Changes to an antibody Fv against an archaeal TATA-box-binding protein

The target was the TATA-box-binding protein of Hadesarchaea archaeon, possibly a single domain of it.

Target sequence: MVVSVTYEGTKFNLEKLATIDGTRYDSENFPGVVYKSELPRAAFLIFSSGKMNCVGVKSIEDAKLAIKRLTRKLRPAW

Starting Fv, numbered sequentially along each chain: VH: QVQLVQSGAEVKKPGSSVKVSCKASGGKFSNQEFSWVRQAPGQGLEWMGSIIPKSGKTNYAQKFQGRVTITADESTSTAYMELSSLRSEDTAVYYCARSFYGFLLHWGQGTLVTVSS VL: DIQMTQSPSSVSASVGDRVTITCRASQGDYVFYNWYQQKPGKAPKLLIYAQLELHSGVPSRFSGSGSGTDFTLTISSLQPEDFATYYCQQHEDPPTFGQGTKVEIK

Predicted complex (target, then binder):
């Protein structure tokens, strides 16, 4: 399933996010940072606007957990 | 503005090799990823492989492993795809694309390779 | 490899019609899915990436949706310039494409 979250009034520094292990980013060609989680299994696309898309989760509960865990990882770049 | 300009059409005999070039402009060539995709006449798209020029790291589709070689020349901002042991079913338009993690963002104009006796 | 199956193989529609194209992946609940448009004699171009995001410059009449292994491209109001073949694609292991859907304008 696809779950989208937008943090109103917040912007992500994608260059700082790209220093986090497990991220992939090409600032010249692609507008977002890709991050894949194994526990729970999910793939994220993260935009500087504060938008975050979570794909591949099996339930809303897993999506909430994956987003919560990713949000803790992102805090240094928030 | 990324632009990808490929070499011209080629006619090849079975058993020979072809090397298609893809010259990139716009952006830093070495930090980019390039993919090669082919399309036989009237058919769909088939991913062949990719390269990251800075590291020289390549990734090949299993179908082409052993027959395809993808290279890059940073000094000329050019990626290359060479396909060996050509057969008639290799007749196709060959595209290069500037890619990121399997997203095929910008495409070259394509190069028709015809394999016939 | 993940196999991508599109339907329908072709559609003939009038300007202004709503057109829906579906794609099914054989597996892959953990990957991104994209849509490409290809006009005759031209290279494909990216329309939709990561299930639902519009690529830069793509008109808002195009939208993507999907859940699990089933994905949809929708053109809300078909325009003459939308005559093309559309391909779905999954992005890894290795990247694979659907067989294409040809959209013909009546």
């Amino acid at each position: 399933m696809v779950v989208s979250v937008t943090y109103e009034g917040t912007k992500f520094n994608l260059e700082k996010l790209a220093t986090i292990d497990g991220t992939r980013y090409d600032s010249e060609n692609f507008p977002g940072v890709v991050y894949k989680s194994e526990l729970p299994r999910a793939a994220f696309l993260i935009f500087s606007s504060g938008k975050m898309n979570c794909v591949g989760v099996k339930s809303i509960e897993d999506a909430k957990l994956a987003i919560k865990r990713l949000t803790r990882k992102l805090r240094p770049a928030w | 503005q990324v632009q990808l300009v490929q070499s011209g059409a080629e006619v090849k005999k079975p058993g020979s090799s072809v090397k298609v070039s893809c010259k990139a402009s716009g952006g830093k060539f070495s930090n980019q990823e390039f993919s090669w995709v082919r399309q036989a006449p009237g058919q769909g798209l088939e991913w062949m492989g990719s390269i990251i020029p800075k590291s020289g790291k390549t990734n090949y589709a299993q179908k082409f492993q052993g027959r395809v070689t993808i290279t890059a020349d940073e000094s000329t901002s050019t990626a290359y795809m060479e396909l060996s042991s050509l057969r008639s079913e290799d007749t196709a338009v060959y595209y290069c694309a500037r890619s990121f993690y399997g997203f095929l963002l910008h495409w070259g104009q394509g190069t028709l390779v015809t394999v016939s006796s | 490899d993940i196999q991508m199956t599109q339907s329908p193989s072709s559609v003939s529609a009038s300007v202004g019609d709503r057109v829906t194209i579906t794609c099914r992946a054989s597996q892959g609940d953990y990957v991104f899915y994209n849509w490409y448009q290809q006009k005759p004699g031209k290279a494909p171009k990216l329309l939709i990436y990561a299930q639902l995001e519009l690529h830069s410059g793509v008109p808002s009449r195009f939208s993507g949706s999907g859940s699990g292994t089933d994905f949809t491209l929708t053109i809300s109001s078909l325009q003459p310039e939308d005559f093309a073949t559309y391909y779905c694609q999954q992005h890894e292991d290795p990247p694979t494409f659907g067989q294409g859907t040809k959209v013909e304008i009546k």

All structures and all statements about binding came from prediction, not measurement.

Candidate 1. Once VH N31R and VL Y30G were introduced, the Fv became a tighter predicted binder. Glycine gave up the tyrosine's contacts with target S37, E38, R41 and A42, but kept the backbone hydrogen bond to K36 and added one to G56. Neighbouring VL D29 engaged target R41, suggesting that removing the ring let the loop settle differently. VH position 31 still only grazed target D26. Both changes were carried forward.

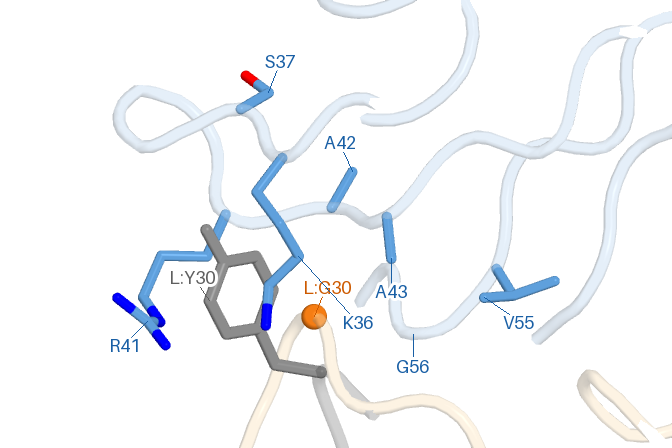
VL Y30G near target K36, R41 and G56, with the old side chain gray, the new orange and target residues blue. The close-ups each come from a single predicted structure, whose polar contacts are dashed; the text goes by what most predictions agree on, which may be fewer bonds.

Candidate 2. Between the best design so far and its VH K28T, VL D93I/P95V variant, the better predicted binder was the variant. The lysine had rested against target E28, whereas threonine hydrogen-bonded to it through both backbone and side chain. That was a plausible source of the gain, although the VL changes, which made no steady target contact, may have contributed. All three were kept.

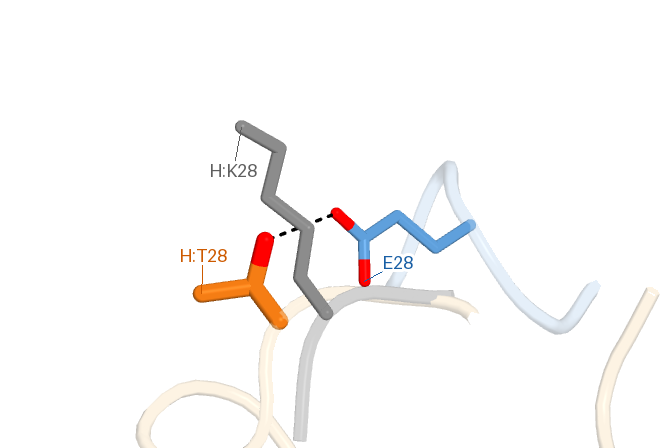
VH K28T beside target E28.

Candidate 3. As a result of VH Y101D and VL L52I, predicted affinity was neither gained nor lost. The tyrosine had lain against target R24, V34 and K36. Aspartate reached only R24 but formed a salt bridge with it, perhaps offsetting the lost surface. Isoleucine touched target V2 as leucine had. Like any candidate that brought no gain, this one was set aside.

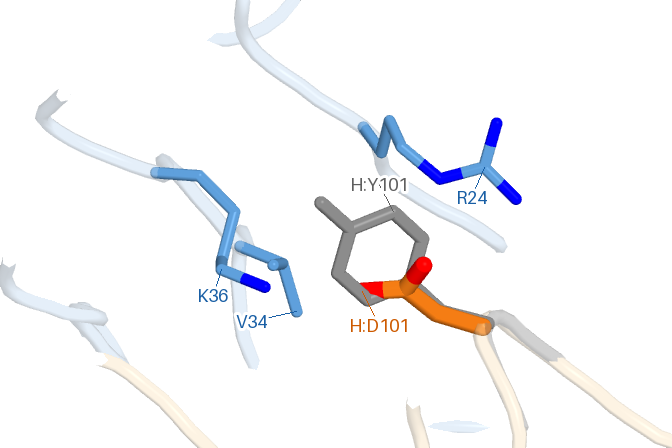
VH Y101D with target R24, V34 and K36.

Candidate 4. With VH Y101A and VL D29E/G30Y/L52V in place, the Fv became a much weaker predicted binder. Alanine retained contact only with target R24, this time without a charge to compensate. The VL loop lost its salt bridge to target K58 and its backbone bond to K36, while valine still met V2. The damage could not be assigned to one change.

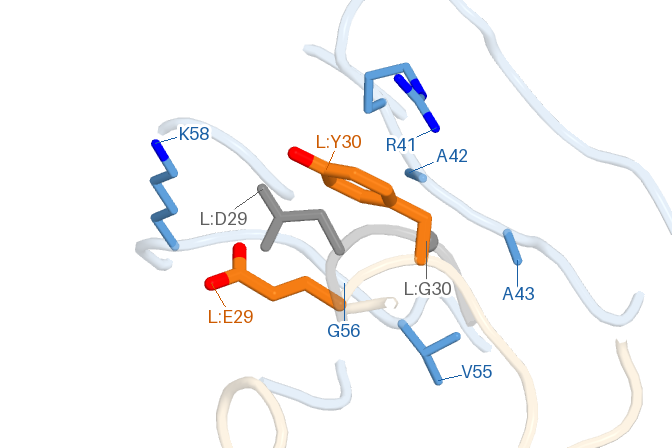
VL G30Y and D29E near target R41, G56 and K58.

Candidate 5. Of the best design so far and the VH T28E, VL G30D/Y49I/E53W variant, the former was by far the better predicted binder. Tryptophan covered target F47, K51 and N53 but forfeited glutamate's salt bridge to K51 and hydrogen bond to N53. Isoleucine fell short of target L45, and VH E28 kept only the backbone bond to target E28. VL D30 paired with target R41 in place of glycine's backbone bonds.

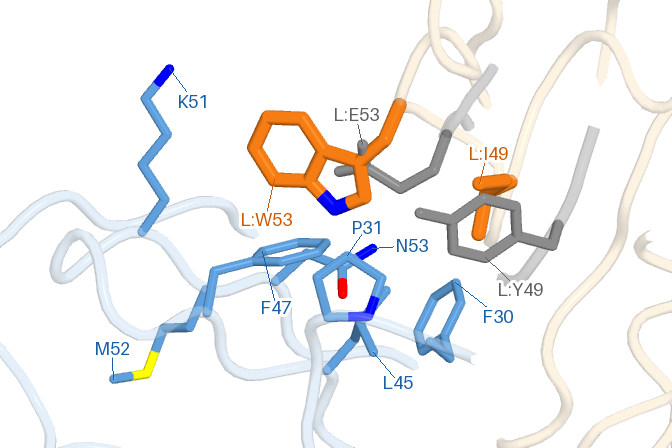
VL E53W and Y49I near target F30, L45, F47, K51 and N53.

Candidate 6. The changes VL G30S/V31I/Y49P cost a great deal of predicted affinity. Even a residue as small as serine failed to keep the backbone bonds to target K36 and G56, hinting that the loop relied on a conformation accessible to glycine. Proline retained the tyrosine's contact with target F30 but lost L45. VL position 31 remained peripheral.

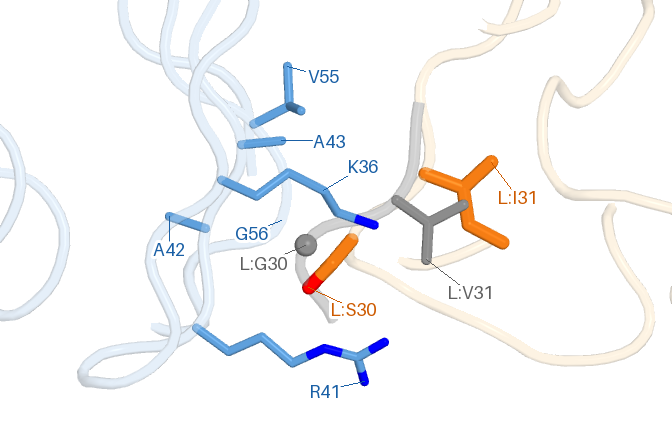
VL G30S and V31I near target K36, R41, V55 and G56.

Candidate 7. Once VL G30Y/L52G was introduced, the Fv became a weaker predicted binder. Tyrosine recovered its original contacts, including a hydrogen bond to target E38, but the backbone bond to G56 disappeared and VL D29 lost contacts with R41 and K58. Glycine at VL 52 abandoned target V2. The ring's added contacts apparently did not repay these losses.

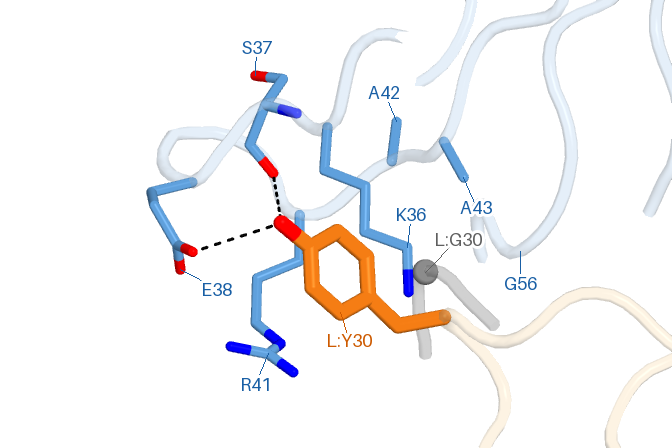
VL G30Y near target K36, S37, E38, R41 and G56.

Candidate 8. When the best design so far was compared with its VH F100E/L105R variant, the variant was predicted to bind far less well. The phenylalanine had lain across target R24, Y25, D26 and F30, and the leucine against N29 and F30. The variant could not be placed reliably, so its contacts were unknown. Charged side chains probably suited this partly aromatic patch poorly.

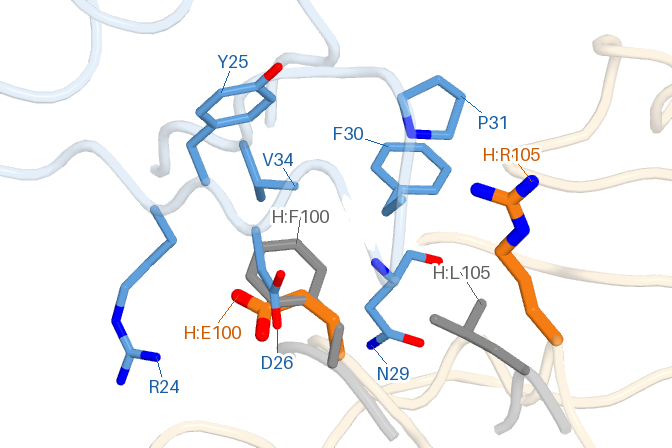
VH F100E and L105R with target R24, Y25, D26, N29 and F30.

Candidate 9. As a result of VH R98E and VL G30D, much predicted affinity was lost. Glutamate still touched target N29 but brought a negative charge close to D26, a likely repulsion. Aspartate again formed a salt bridge with target R41, while glycine's backbone bonds and the contacts of VL D29 with R41 and K58 were lost.

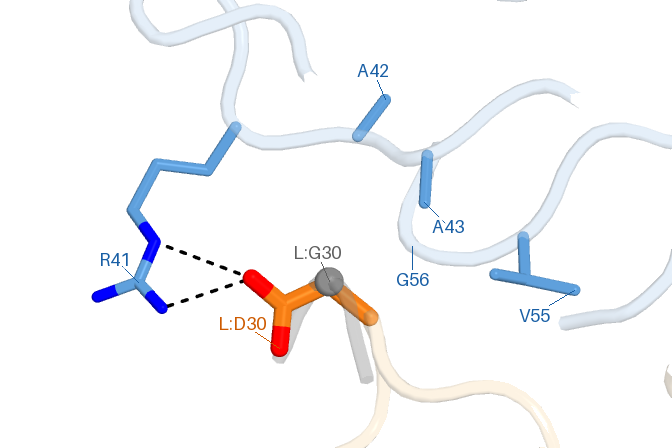
VL G30D near target R41, A42 and G56.

Candidate 10. After VL G30Y/E92R was introduced, the Fv was a much weaker predicted binder. Glutamate had formed salt bridges with target K36 and R41, whereas arginine found no steady partner, as might be expected of a positive residue facing positive ones. Tyrosine leaned on target K36, R41 and A42 without glycine's backbone bonds.

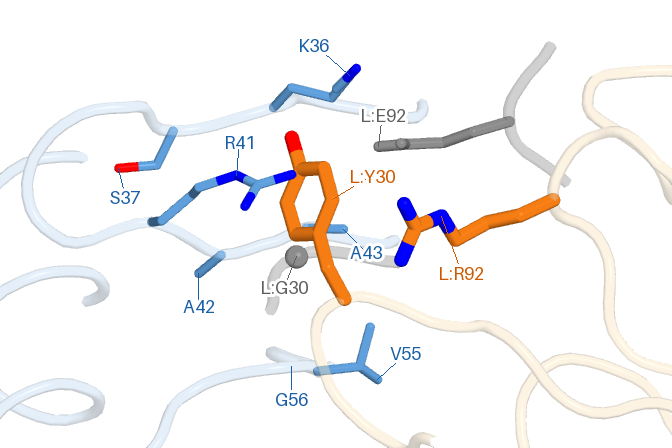
VL G30Y and E92R near target K36, R41 and G56.

Candidate 11. Of the best design so far and the VH G27A, VL Y49H variant, the former was much the better predicted binder. Alanine, like glycine, only brushed target E28. Histidine kept contact with target F30 but not L45, and VH L105 also lost F30. A smaller, more polar ring probably covered this hydrophobic surface less well than tyrosine.

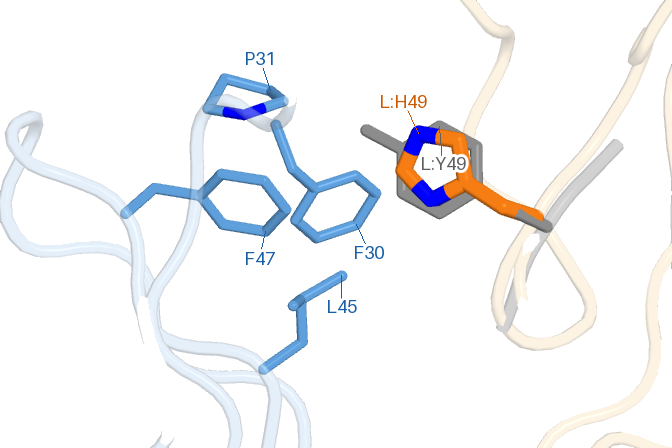
VL Y49H with target F30, P31, L45 and F47.

Candidate 12. With VH P53V and VL V31I/Y33F/L52I, predicted affinity was gained. VL I31 added a light touch on target A43, and VL I52 stayed against V2. VH position 53 and VL position 33 had no steady target contact before or after, and VL E92 even lost its salt bridge to target R41. The contacts did not explain the gain. All four changes were carried forward.

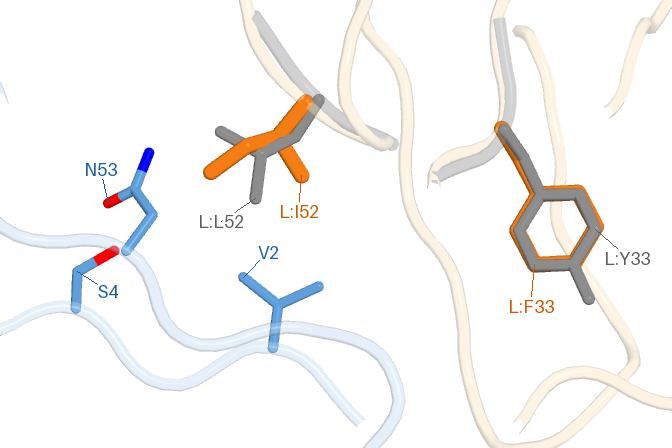
VL L52I and Y33F with target V2, S4 and N53.

Candidate 13. Once VH R98P/F100T was introduced, the Fv became a weaker predicted binder. Proline could not supply arginine's hydrogen bond to target N29. Threonine hydrogen-bonded to target D26 but left R24, Y25 and F30, suggesting that a local polar contact was a poor substitute for the ring's broad coverage.

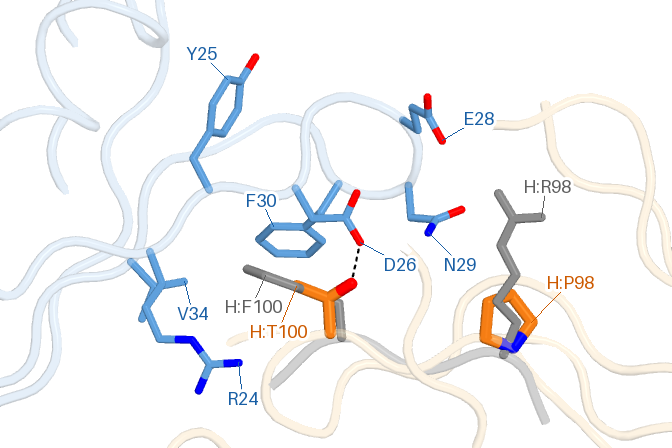
VH F100T and R98P near target R24, Y25, D26, N29 and F30.

Candidate 14. Between the best design so far and its VL G28Q/I31D variant, neither was the better predicted binder. Both old residues had only skimmed the target. Glutamine now met target K58, aspartate met K36, and VL E92 regained its salt bridge to R41. However, VL D29 lost target K58 and VH Y101 lost K36, so the exchanges may have cancelled out.

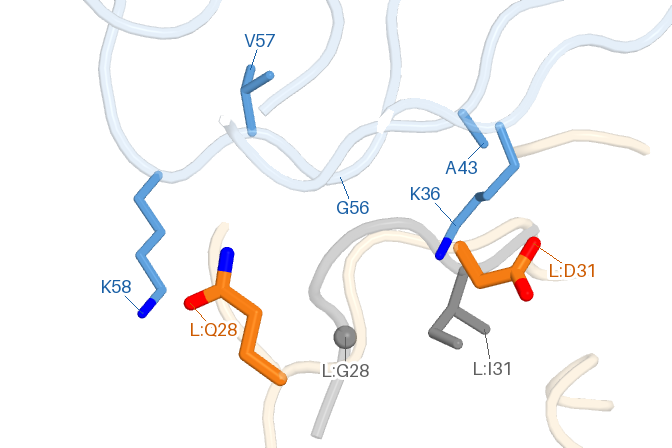
VL I31D and G28Q near target K36, A43, G56 and K58.

Candidate 15. As a result of VL Y49L/A50D, predicted affinity fell sharply. Leucine, like the other replacements for this tyrosine, reached target F30 but not L45. Aspartate hydrogen-bonded to target N53, yet pressed a charge against hydrophobic L45, which alanine had only grazed, probably at a cost in desolvation. VL Q51 also lost target V55.

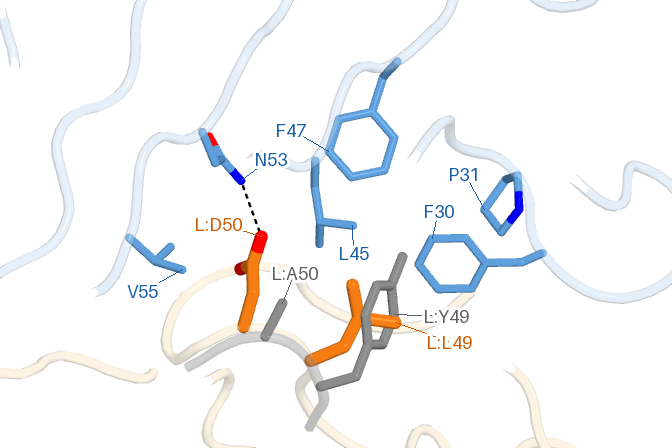
VL Y49L and A50D near target F30, L45, N53 and V55.

Candidate 16. On receiving VH R98W and VL G30V, the Fv became a far weaker predicted binder. Tryptophan lay against target D26 and N29 without arginine's hydrogen bond. Valine lost the backbone bonds to target K36 and G56, consistent with a loop ill suited to a branched side chain, and nearby VL F32 lost target F44 while gaining L45.

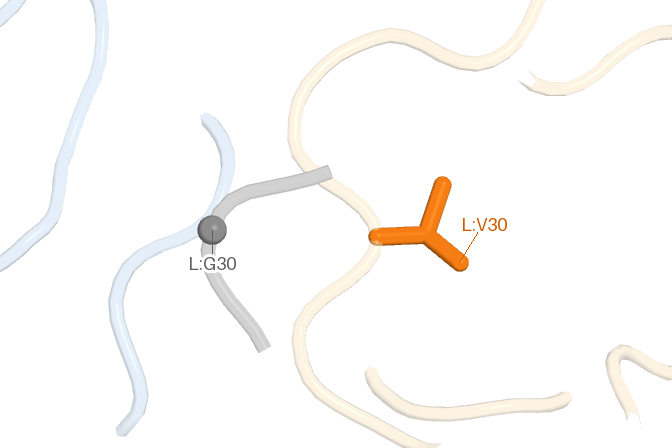
VL G30V, with the old binder laid onto the new pose and no target residue close enough to be drawn.

Candidate 17. Of the best design so far and the VH F100H/L105E, VL A50M variant, the former was predicted to bind much better. Histidine kept only target D26, and glutamate made scant contact with N29 and F30, where leucine had sat. Methionine reached target V34, A43 and L45 but may have crowded VL F32, which lost V34 and F44.

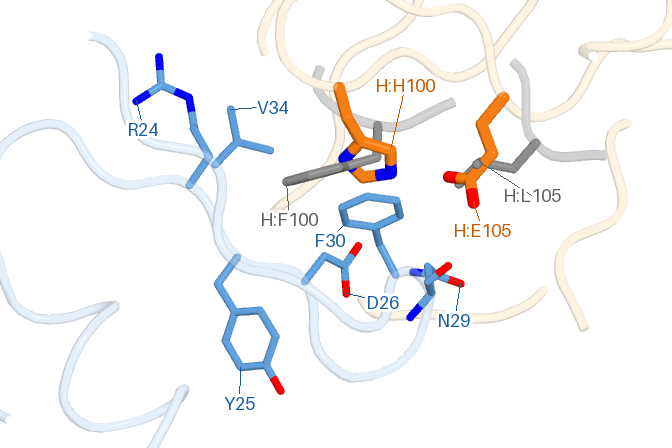
VH F100H and L105E near target R24, D26, N29 and F30.

The overall best was candidate 12, predicted to bind far better than the starting Fv, with a confidently modelled interface. It carried VH K28T/N31R/P53V and VL Y30G/V31I/Y33F/L52I/D93I/P95V.

Final sequence: VH: QVQLVQSGAEVKKPGSSVKVSCKASGGTFSRQEFSWVRQAPGQGLEWMGSIIVKSGKTNYAQKFQGRVTITADESTSTAYMELSSLRSEDTAVYYCARSFYGFLLHWGQGTLVTVSS VL: DIQMTQSPSSVSASVGDRVTITCRASQGDGIFFNWYQQKPGKAPKLLIYAQIELHSGVPSRFSGSGSGTDFTLTISSLQPEDFATYYCQQHEIPVTFGQGTKVEIK

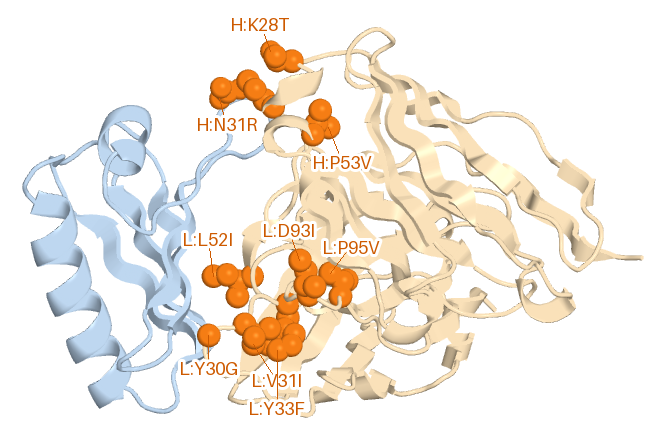
The final complex, with the target pale blue, the binder pale orange and side chains that differ from the start as orange spheres.

Changes were always tested in groups, so preferences at single positions remained inferences. The predictions favored aromatic and hydrophobic cover around target F30, supplied by VH F100, F103 and L105 and by VL Y49, which also reached L45. VL F32 covered target V34, A43, F44 and V55, and leucine or isoleucine at VL 52 met V2. VH 101 accepted tyrosine or an aspartate paired with target R24.

Around these contacts, the predictions favored acidic residues at VL 29, 53 and 92, facing target K58, K51 and K36 respectively, and hydrogen bonds from VH T28 and R98 to target E28 and N29. At VL 30 they favored glycine, with its backbone bonded to target K36 and G56. They argued against any side chain there, smaller replacements for VL Y49, larger residues at VL 50, polar or charged residues at VH 100 and 105, and charge reversal at VH 98 or VL 92.